# Fitting a nanobody to a helix-turn-helix protein

The surface this nanobody covers is formed by two helical stretches and the loops that follow them, where small alanines lie among charged and polar side chains. It belongs to a helix-turn-helix protein from Bacillota, possibly one domain of a larger chain.

Target sequence: MDLGHNILRLRERKKMTQQALERAARVPQSSISRIEKGTLGNPGIETVKRIATALEVTVNDLLEDSSSGGPSPAT

Starting nanobody: DVQLVESGGGLVQPGGSLRLSCAASGDIGIIIRMGWYRQAPGKQRELVATINIFGYTEYADSVKGRFTISRDNAKNTVYLQMNSLRPEDTAVYYCNARVQPSSGRIEDYWGQGTLVTVSS

Predicted structure:
């Protein structure tokens, strides 16, 4: 669940819609929605890398437990 | 480390155009985003435009429709086409690159700045 929660949190912090993240990451919006809801259990590593790049965080930041926190995106 | 070199600044009349360029060199890694910021005298540095490695762009409201950012990933170069320039666009323009190194944290690099003066 940490991946989907982290993506949602970081996307909303950047004030991005799922549609904006689709464009920024070149990942279909439907995949982003399923990952955020936890209904896509094993997204591929390339998908995770693209989302991390678009959110301007590392893959490790996306995969971290939410209790350890991740860095905020820079402006 | 990454070095950023800006060019294309200068003096221009209101309504004129300029094209800024910024080339990145050195131990670059993956440049996930490049952009332009500006700072007018007595003001804080502000975002002008960004473009990420996949071509996604964002613009400050004050420049939408007048400025166009573009990027050549093969040359690690970003461009800012500035049209319909106004006196309030007068500022030092800074190139920024956000870099994911092979290991370590995402870091920002900045150029030295190029002055754009819009005056009659």
């Amino acid at each position: 669940m940490d991946l989907g929660h982290n993506i949602l949190r970081l996307r909303e912090r950047k004030k991005m819609t799922q549609q904006a993240l689709e464009r920024a990451a070149r990942v279909p919006q439907s995949s982003i929605s399923r990952i955020e809801k936890g209904t896509l259990g094993n997204p591929g590593i390339e998908t995770v890398k693209r989302i991390a790049t678009a959110l301007e965080v590392t893959v490790n930041d996306l995969l971290e437990d939410s209790s350890s926190g991740g860095p905020s995106p820079a402006t | 480390d990454v070095q950023l070199v800006e060019s294309g600044g200068g003096l221009v009349q209101p309504g004129g155009s300029l094209r800024l360029s910024c080339a990145a060199s050195g131990d670059i890694g993956i440049i996930i985003r490049m952009g332009w910021y500006r700072q007018a005298p007595g003001k804080q540095r502000e975002l002008v435009a960004t473009i990420n490695i996949f071509g996604y762009t964002e613009y400050a409201d004050s420049v939408k429709g007048r400025f166009t950012i573009s990027r050549d990933n093969a040359k690690n170069t970003v461009y800012l086409q500035m049209n319909s320039l106004r006196p309030e666009d007068t500022a030092v323009y800074y190139c920024n690159a956000r870099v994911q190194p092979s290991s370590g944290r995402i870091e920002d690099y900045w150029g030295q700045g190029t002055l754009v003066t819009v005056s009659s």

Residues are numbered sequentially along each chain, without an antibody numbering scheme. All structures and outcomes here are predictions, and none has been checked in the laboratory.

At the start, the binder's CDR1 loop meets the target's Thr53 and Glu56. CDR2 covers target residues Arg23 to Arg26, along with Arg50 and Thr53, while CDR3 lies along Glu56 to Thr58. In each trial, a script makes a few swaps in the current lead, the best design so far, and they are carried forward only if the variant improves on it.

## Trial 1: I53K, F54N, Y56L

The binder's Phe54 rests against the target's Ala25, Arg26, Arg50 and Thr53, and its backbone hydrogen-bonds to Arg26. Binder Tyr56 covers target Arg23 and Ala24, while binder Ile53 grazes target Thr53. What happens when both rings go and a lysine arrives?

The predicted effect is strongly negative, with no reliable placement for the nanobody. Flat rings suit alanines and arginine stems, so their loss is a plausible cause.

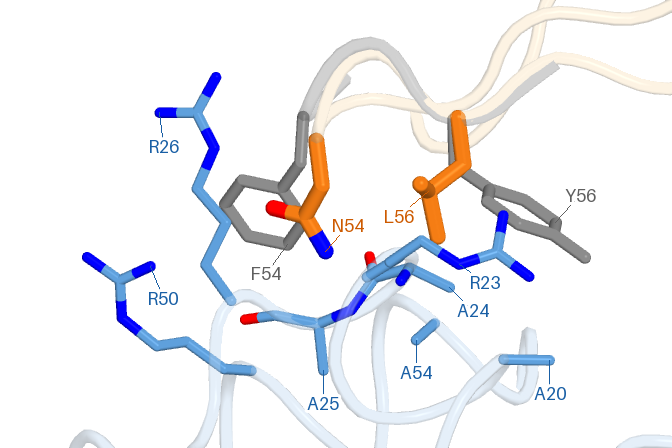
F54N and Y56L, laid onto the earlier pose near target Arg23, Ala24 and Arg26, with old side chains gray, new ones orange and target residues blue. Each close-up shows one of several predicted models, with close polar atoms joined by dashes; the text counts only contacts that most of the models share.

## Trial 2: F54L, R105N, I106K

Binder Ile106 lies along the target's Glu56, Val57 and Thr58, whereas binder Arg105 has no lasting contact. Can leucine take Phe54's place among the target's Ala25, Arg26, Arg50 and Thr53 while these two become polar?

The swaps are predicted to diminish binding sharply, and the pose becomes uncertain. Leucine is hydrophobic but lacks a ring's broad face, and Lys106 puts a charge where a nonpolar contact was. Either could matter.

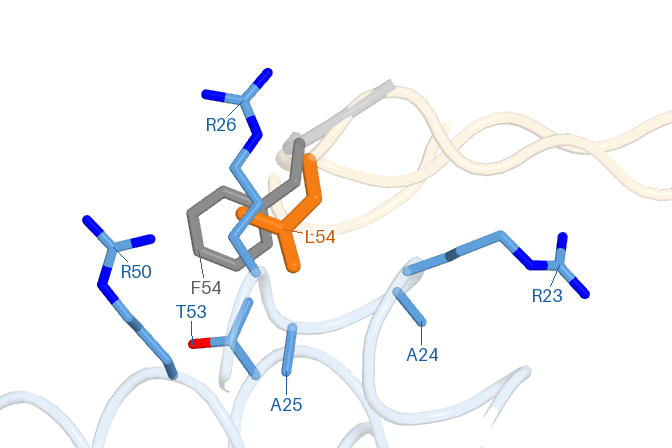
F54L, laid onto the earlier pose beside target Ala25, Arg26, Arg50 and Thr53.

## Trial 3: R33S, F54Q, Y56V

Binder Arg33 forms a salt bridge with target Glu56, and the binder's Phe54 and Tyr56 cover the target's stretch from Arg23 to Arg26. How do three smaller residues fare?

They are expected to hurt badly, leaving no dependable pose. A charge pair and both rings vanish together, so the blame cannot be divided.

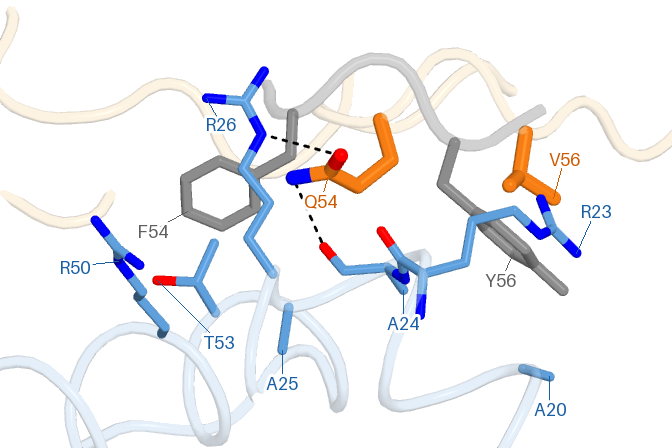
F54Q and Y56V beside target Arg23, Ala24, Ala25 and Arg26.

## Trial 4: I28D, I32M, P101N

Binder Ile32 sits against target Thr53 and Glu56, while the binder's Ile28 and Pro101 have no regular partner. What comes of an unbranched side chain at 32 and polar residues at the other two?

This set is predicted to stabilize the complex, and the variant becomes the current lead. Met32 keeps the same partners, Asp28 and Asn101 gain none, and binder Ile106 loses touch with target Glu56. Flexible methionine may fit more comfortably, but the contacts offer no clear explanation.

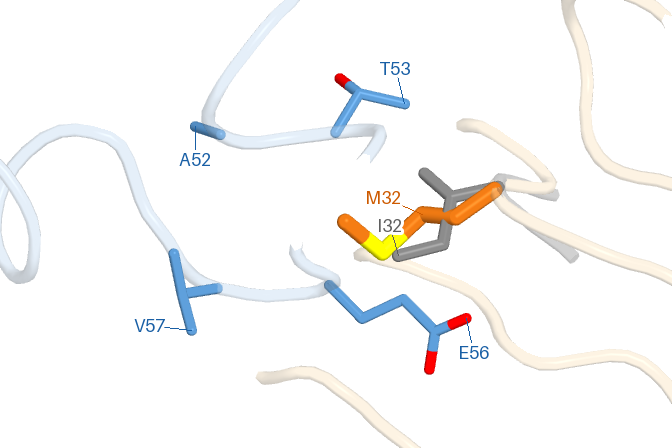
I32M beside target Ala52, Thr53, Glu56 and Val57.

## Trial 5: M32I, Y56W, Q100T

Binder Met32 touches target Thr53 and Glu56, binder Tyr56 covers target Arg23 and Ala24, and binder Gln100 brushes target Thr58. Does a larger ring pay off, alongside a return to isoleucine and a shorter residue at 100?

The variant is predicted to destabilize the complex severely, and has no trustworthy pose. Since the starting design accommodates Ile32, suspicion falls more on the bulky tryptophan or on Thr100.

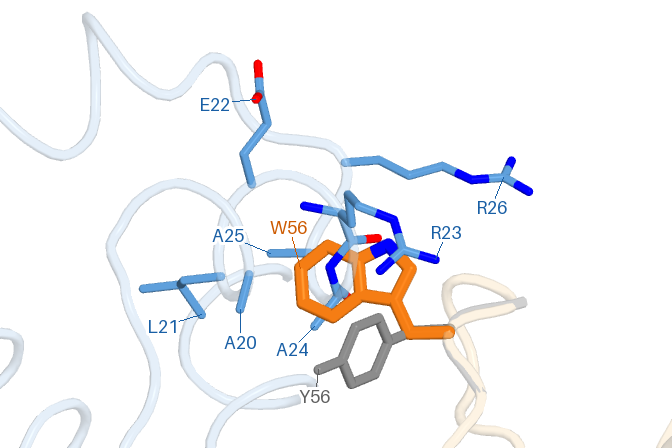
Y56W, laid onto the earlier pose near target Ala20, Arg23 and Ala24.

## Trial 6: M32L, N101P

Binder Asn101 has no lasting contact, and Met32 leans on the target's Thr53 and Glu56. Is leucine equivalent to methionine when proline returns at 101?

The predicted effect is negative. Leu32 only skims those target residues, Pro101 finds no partner, and binder Arg98 now lies near the target's similarly charged Lys14. Looser packing and repulsion may both contribute.

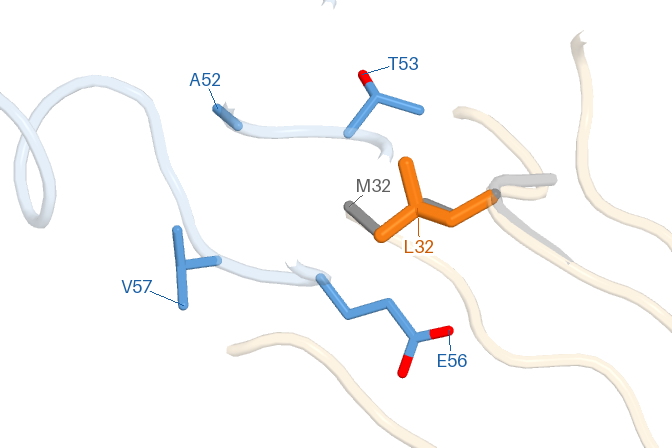
M32L beside target Thr53 and Glu56.

## Trial 7: Y56D, Q100Y

Binder Tyr56 lies over target Arg23 and Ala24, and binder Gln100 just reaches target Thr58. What if an acid faces the arginine and a tyrosine appears in CDR3?

The pair is expected to hurt greatly, and the nanobody has no convincing position. Aspartate complements arginine in charge but probably cannot replace a ring's coverage. Tyr100 may also be too large.

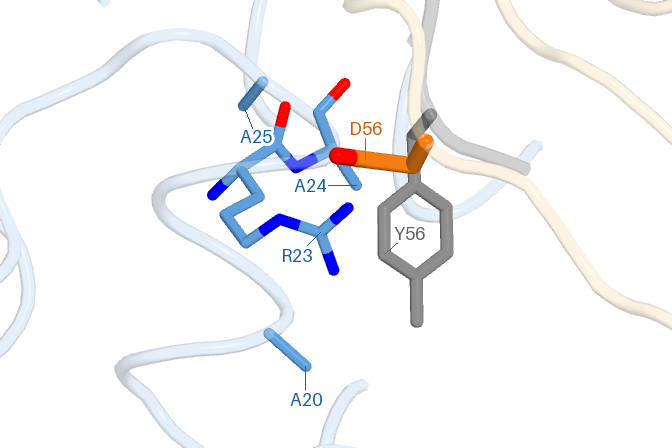
Y56D, laid onto the earlier pose near target Arg23 and Ala24.

## Trial 8: M32Q, N52L

Binder Asn52 hydrogen-bonds to the backbone of target Ala24, while binder Met32 contacts target Thr53 and Glu56. Can these positions exchange their polar and nonpolar characters?

A steep loss of binding is predicted, with no reliable pose. Leucine's side chain cannot form that hydrogen bond, and glutamine may be a poorer packing partner than methionine.

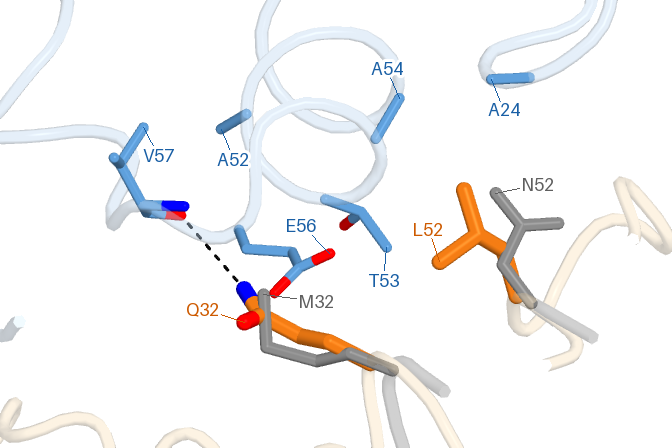
M32Q and N52L near target Ala24, Thr53 and Glu56.

## Trial 9: R33F, G104Y, I106V

Binder Arg33 pairs with target Glu56. In CDR3, Gly104 grazes target Thr58, and Ile106 rests on target Val57 and Thr58. How does the interface take two new rings and a trimmed isoleucine?

The predicted effect is heavily negative, and the placement is uncertain. Phenylalanine cannot form the salt bridge, and replacing glycine may restrict the loop's shape.

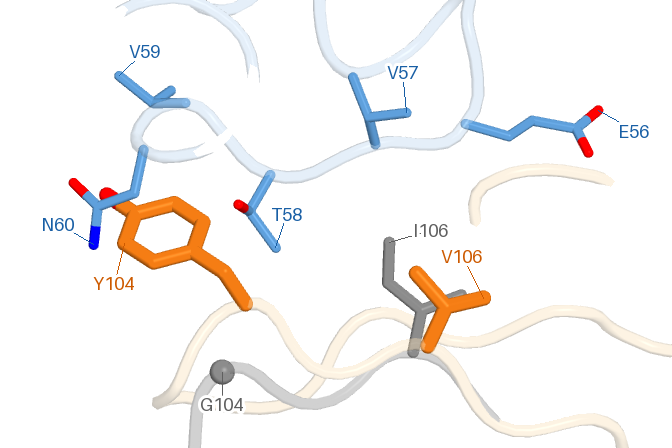
G104Y and I106V, laid onto the earlier pose near target Val57 and Thr58.

## Trial 10: M32L, Y56D, I106Y

The binder's Met32 meets target Thr53 and Glu56, its Tyr56 meets target Arg23 and Ala24, and its Ile106 meets target Val57 and Thr58. Can a ring gained at 106 offset one lost at 56?

These swaps are predicted to destabilize the complex greatly, leaving no credible pose. Leu32 and Asp56 have each appeared in a weaker variant, so this says little about Tyr106 itself.

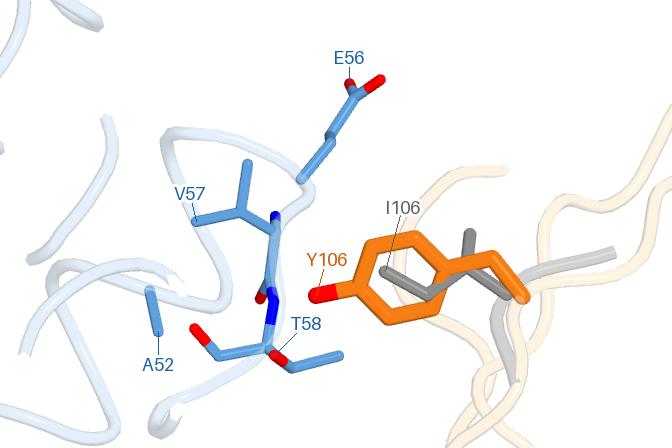
I106Y, laid onto the earlier pose near target Glu56, Val57 and Thr58.

## Trial 11: M32V, R33V, Y56T

The binder's Met32 and Arg33 both reach target Glu56, and its Tyr56 reaches target Arg23 and Ala24. What do short, branched replacements achieve?

They are predicted to diminish binding drastically, and no pose can be trusted. They probably fall short of the target surface, and Val33 carries no charge for the salt bridge.

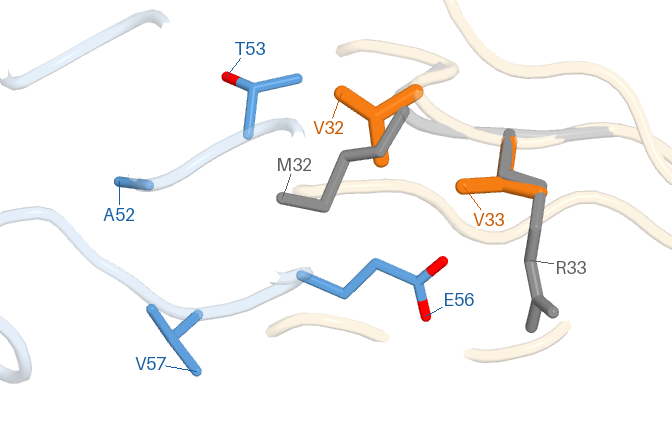
M32V and R33V, laid onto the earlier pose beside target Thr53 and Glu56.

## Trial 12: I30Y, V99I, Q100E

The binder's Ile30 and Val99 make no consistent contact, and its Gln100 only brushes target Thr58. What follows from a ring, an extra carbon and a negative charge?

The swaps are predicted to boost binding, making this the current lead. Tyr30 lies against target Lys49 and Thr53 and hydrogen-bonds to the threonine. Glu100 forms a salt bridge with Lys49 and rests on Thr58, while Ile99 gains no partner. The new contacts likely explain the gain, though no swap is tested alone.

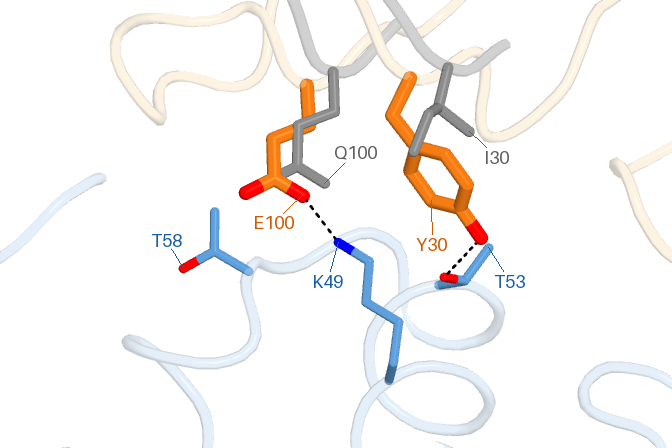
I30Y and Q100E with target Lys49, Thr53 and Thr58.

## Trial 13: M32R, N52L, G104E

Binder Met32 borders target Thr53 and Glu56, binder Asn52 bonds to the backbone of target Ala24, and binder Gly104 skims target Thr58. Are two more charges and a leucine useful?

The set is expected to hurt substantially, with the pose left in doubt. Arg32 could in principle pair with target Glu56, but the binder's Arg33 and Arg98 already do, so positive charge may become crowded. Asn52's hydrogen bond is also forfeited.

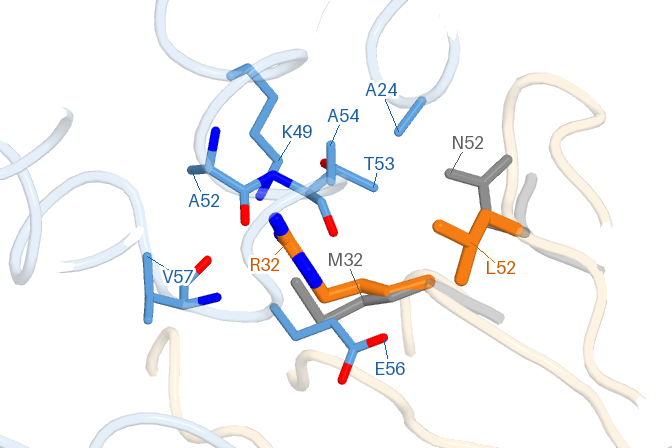
M32R and N52L, laid onto the earlier pose near target Ala24, Thr53 and Glu56.

## Trial 14: I53Y, F54W, R98W

Binder Ile53 grazes target Thr53, and Phe54 sits among the target's Ala25, Arg26, Arg50 and Thr53. Binder Arg98 forms a salt bridge with target Glu56 and, in the current lead, also touches target Ala74 and hydrogen-bonds to its backbone. How do large aromatics fare here?

The predicted effect is strongly negative, with no dependable placement. Tryptophan may overfill Phe54's site, and at 98 it removes a charge pair.

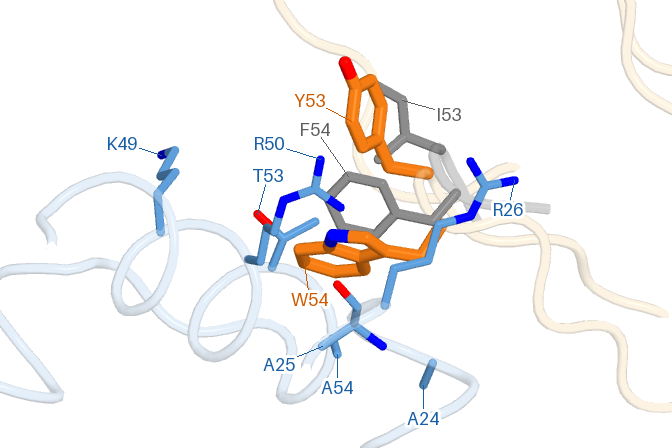
F54W and I53Y, laid onto the earlier pose near target Arg26, Arg50 and Thr53.

## Trial 15: N52G, F54I, E100G

The binder's Asn52 bonds to target Ala24, its Phe54 nestles by target Arg26 and Arg50, and its Glu100 pairs with target Lys49. What happens when all three shrink?

The variant is predicted to destabilize the complex profoundly, and its pose is unreliable. A hydrogen bond, a ring and a salt bridge are given up together, and any of these losses could be responsible.

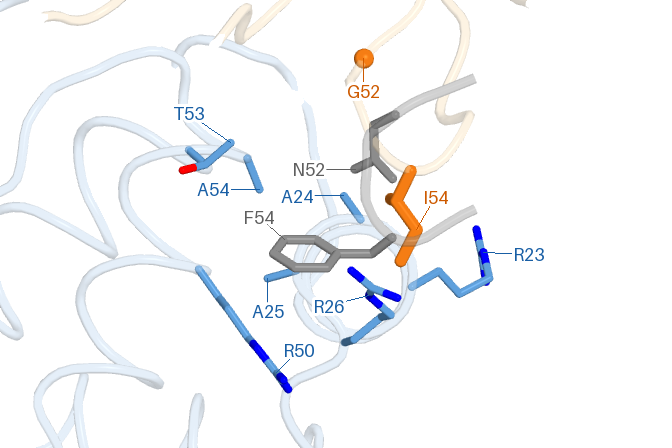
F54I and N52G near target Ala24, Arg26 and Arg50.

## Trial 16: I31F, E58N

Neither Ile31 nor Glu58 of the binder keeps contact with the target. Does changing them make a difference?

The pair is expected to help, and the variant takes over as the current lead. Phe31 and Asn58 have no lasting target contact either, so the interface does not explain the gain. An indirect effect on loop shape or charge is possible.

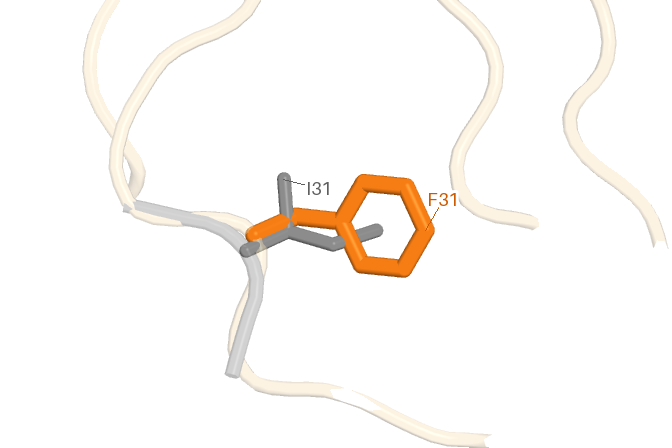
I31F, with no target residue close enough to be drawn.

## Trial 17: N52Y, F54L, R98S

Binder Asn52 bonds to the backbone of target Ala24, binder Phe54 lies by target Arg26 and Arg50, and binder Arg98 pairs with target Glu56. Can the ring move from 54 to 52 while serine replaces the arginine?

This is predicted to diminish binding severely, leaving no convincing pose. Tyrosine is probably too long to reproduce asparagine's bond, and the other swaps sacrifice a ring and a salt bridge.

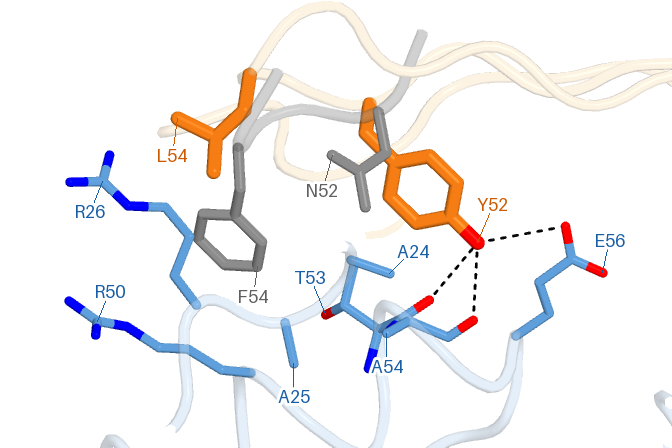
F54L and N52Y near target Ala24, Ala25, Arg26 and Arg50.

## Trial 18: N52W, F54Q, D108G

The binder's Asn52 and Phe54 hold the target's stretch from Ala24 to Arg26, while binder Asp108 has no regular partner. What about tryptophan at 52, a polar residue at 54 and glycine at 108?

The predicted effect is deeply negative, and the placement is again uncertain. Tryptophan may crowd the target backbone, and glutamine probably cannot match the ring's packing.

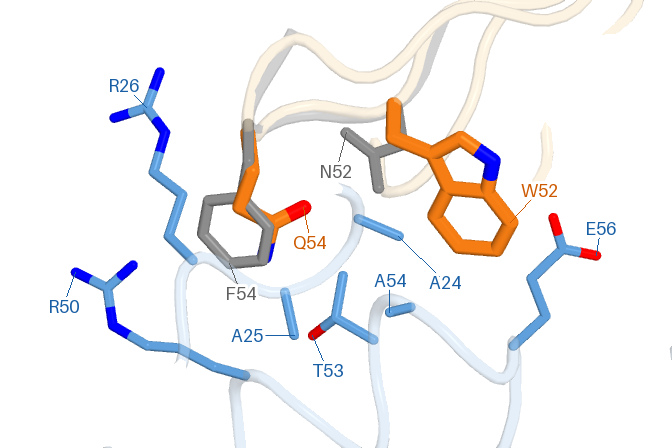
F54Q and N52W, laid onto the earlier pose near target Ala24, Arg26 and Arg50.

## The final design and the target's preferences

The best design is the one from trial 16, carrying I28D, I30Y, I31F, I32M, E58N, V99I, Q100E and P101N. It is predicted to bind far better than the starting nanobody, and its interface is modelled with confidence.

Final nanobody: DVQLVESGGGLVQPGGSLRLSCAASGDDGYFMRMGWYRQAPGKQRELVATINIFGYTNYADSVKGRFTISRDNAKNTVYLQMNSLRPEDTAVYYCNARIENSSGRIEDYWGQGTLVTVSS

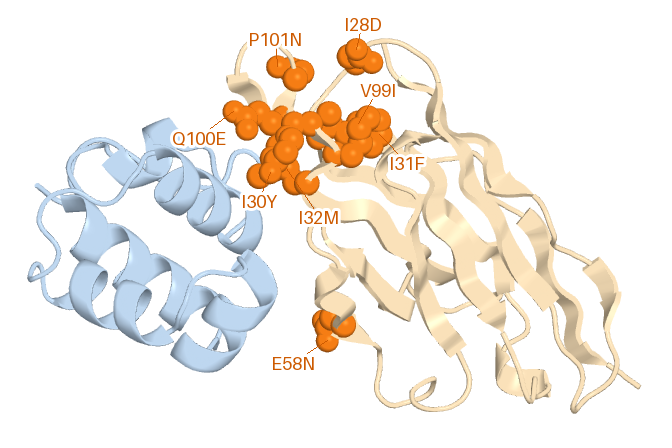
The whole final complex, with the target pale blue, the binder pale orange and side chains that differ from the start as orange spheres.

The predictions favor keeping the core of CDR2: Phe54 among the target's Ala25, Arg26, Arg50 and Thr53, Tyr56 over Arg23 and Ala24, and the small, polar Asn52 bonded to Ala24's backbone. Every variant that changes one of these fares far worse, though always with other swaps present.

Along the second helix and its loop, they favor complementary charges, with binder Arg33 and Arg98 facing target Glu56 and binder Glu100 facing target Lys49. Around these pairs, the binder's Tyr30 offers a ring and a hydrogen bond to target Thr53, its flexible Met32 fits against Thr53 and Glu56, and its nonpolar Ile106 covers Val57 and Thr58.

The predictions argue against shrinking or enlarging the CDR2 rings, replacing Asn52, removing the salt bridges, or putting a shorter or more polar residue in place of Met32. They favor preserving this core while adding contacts at its edge.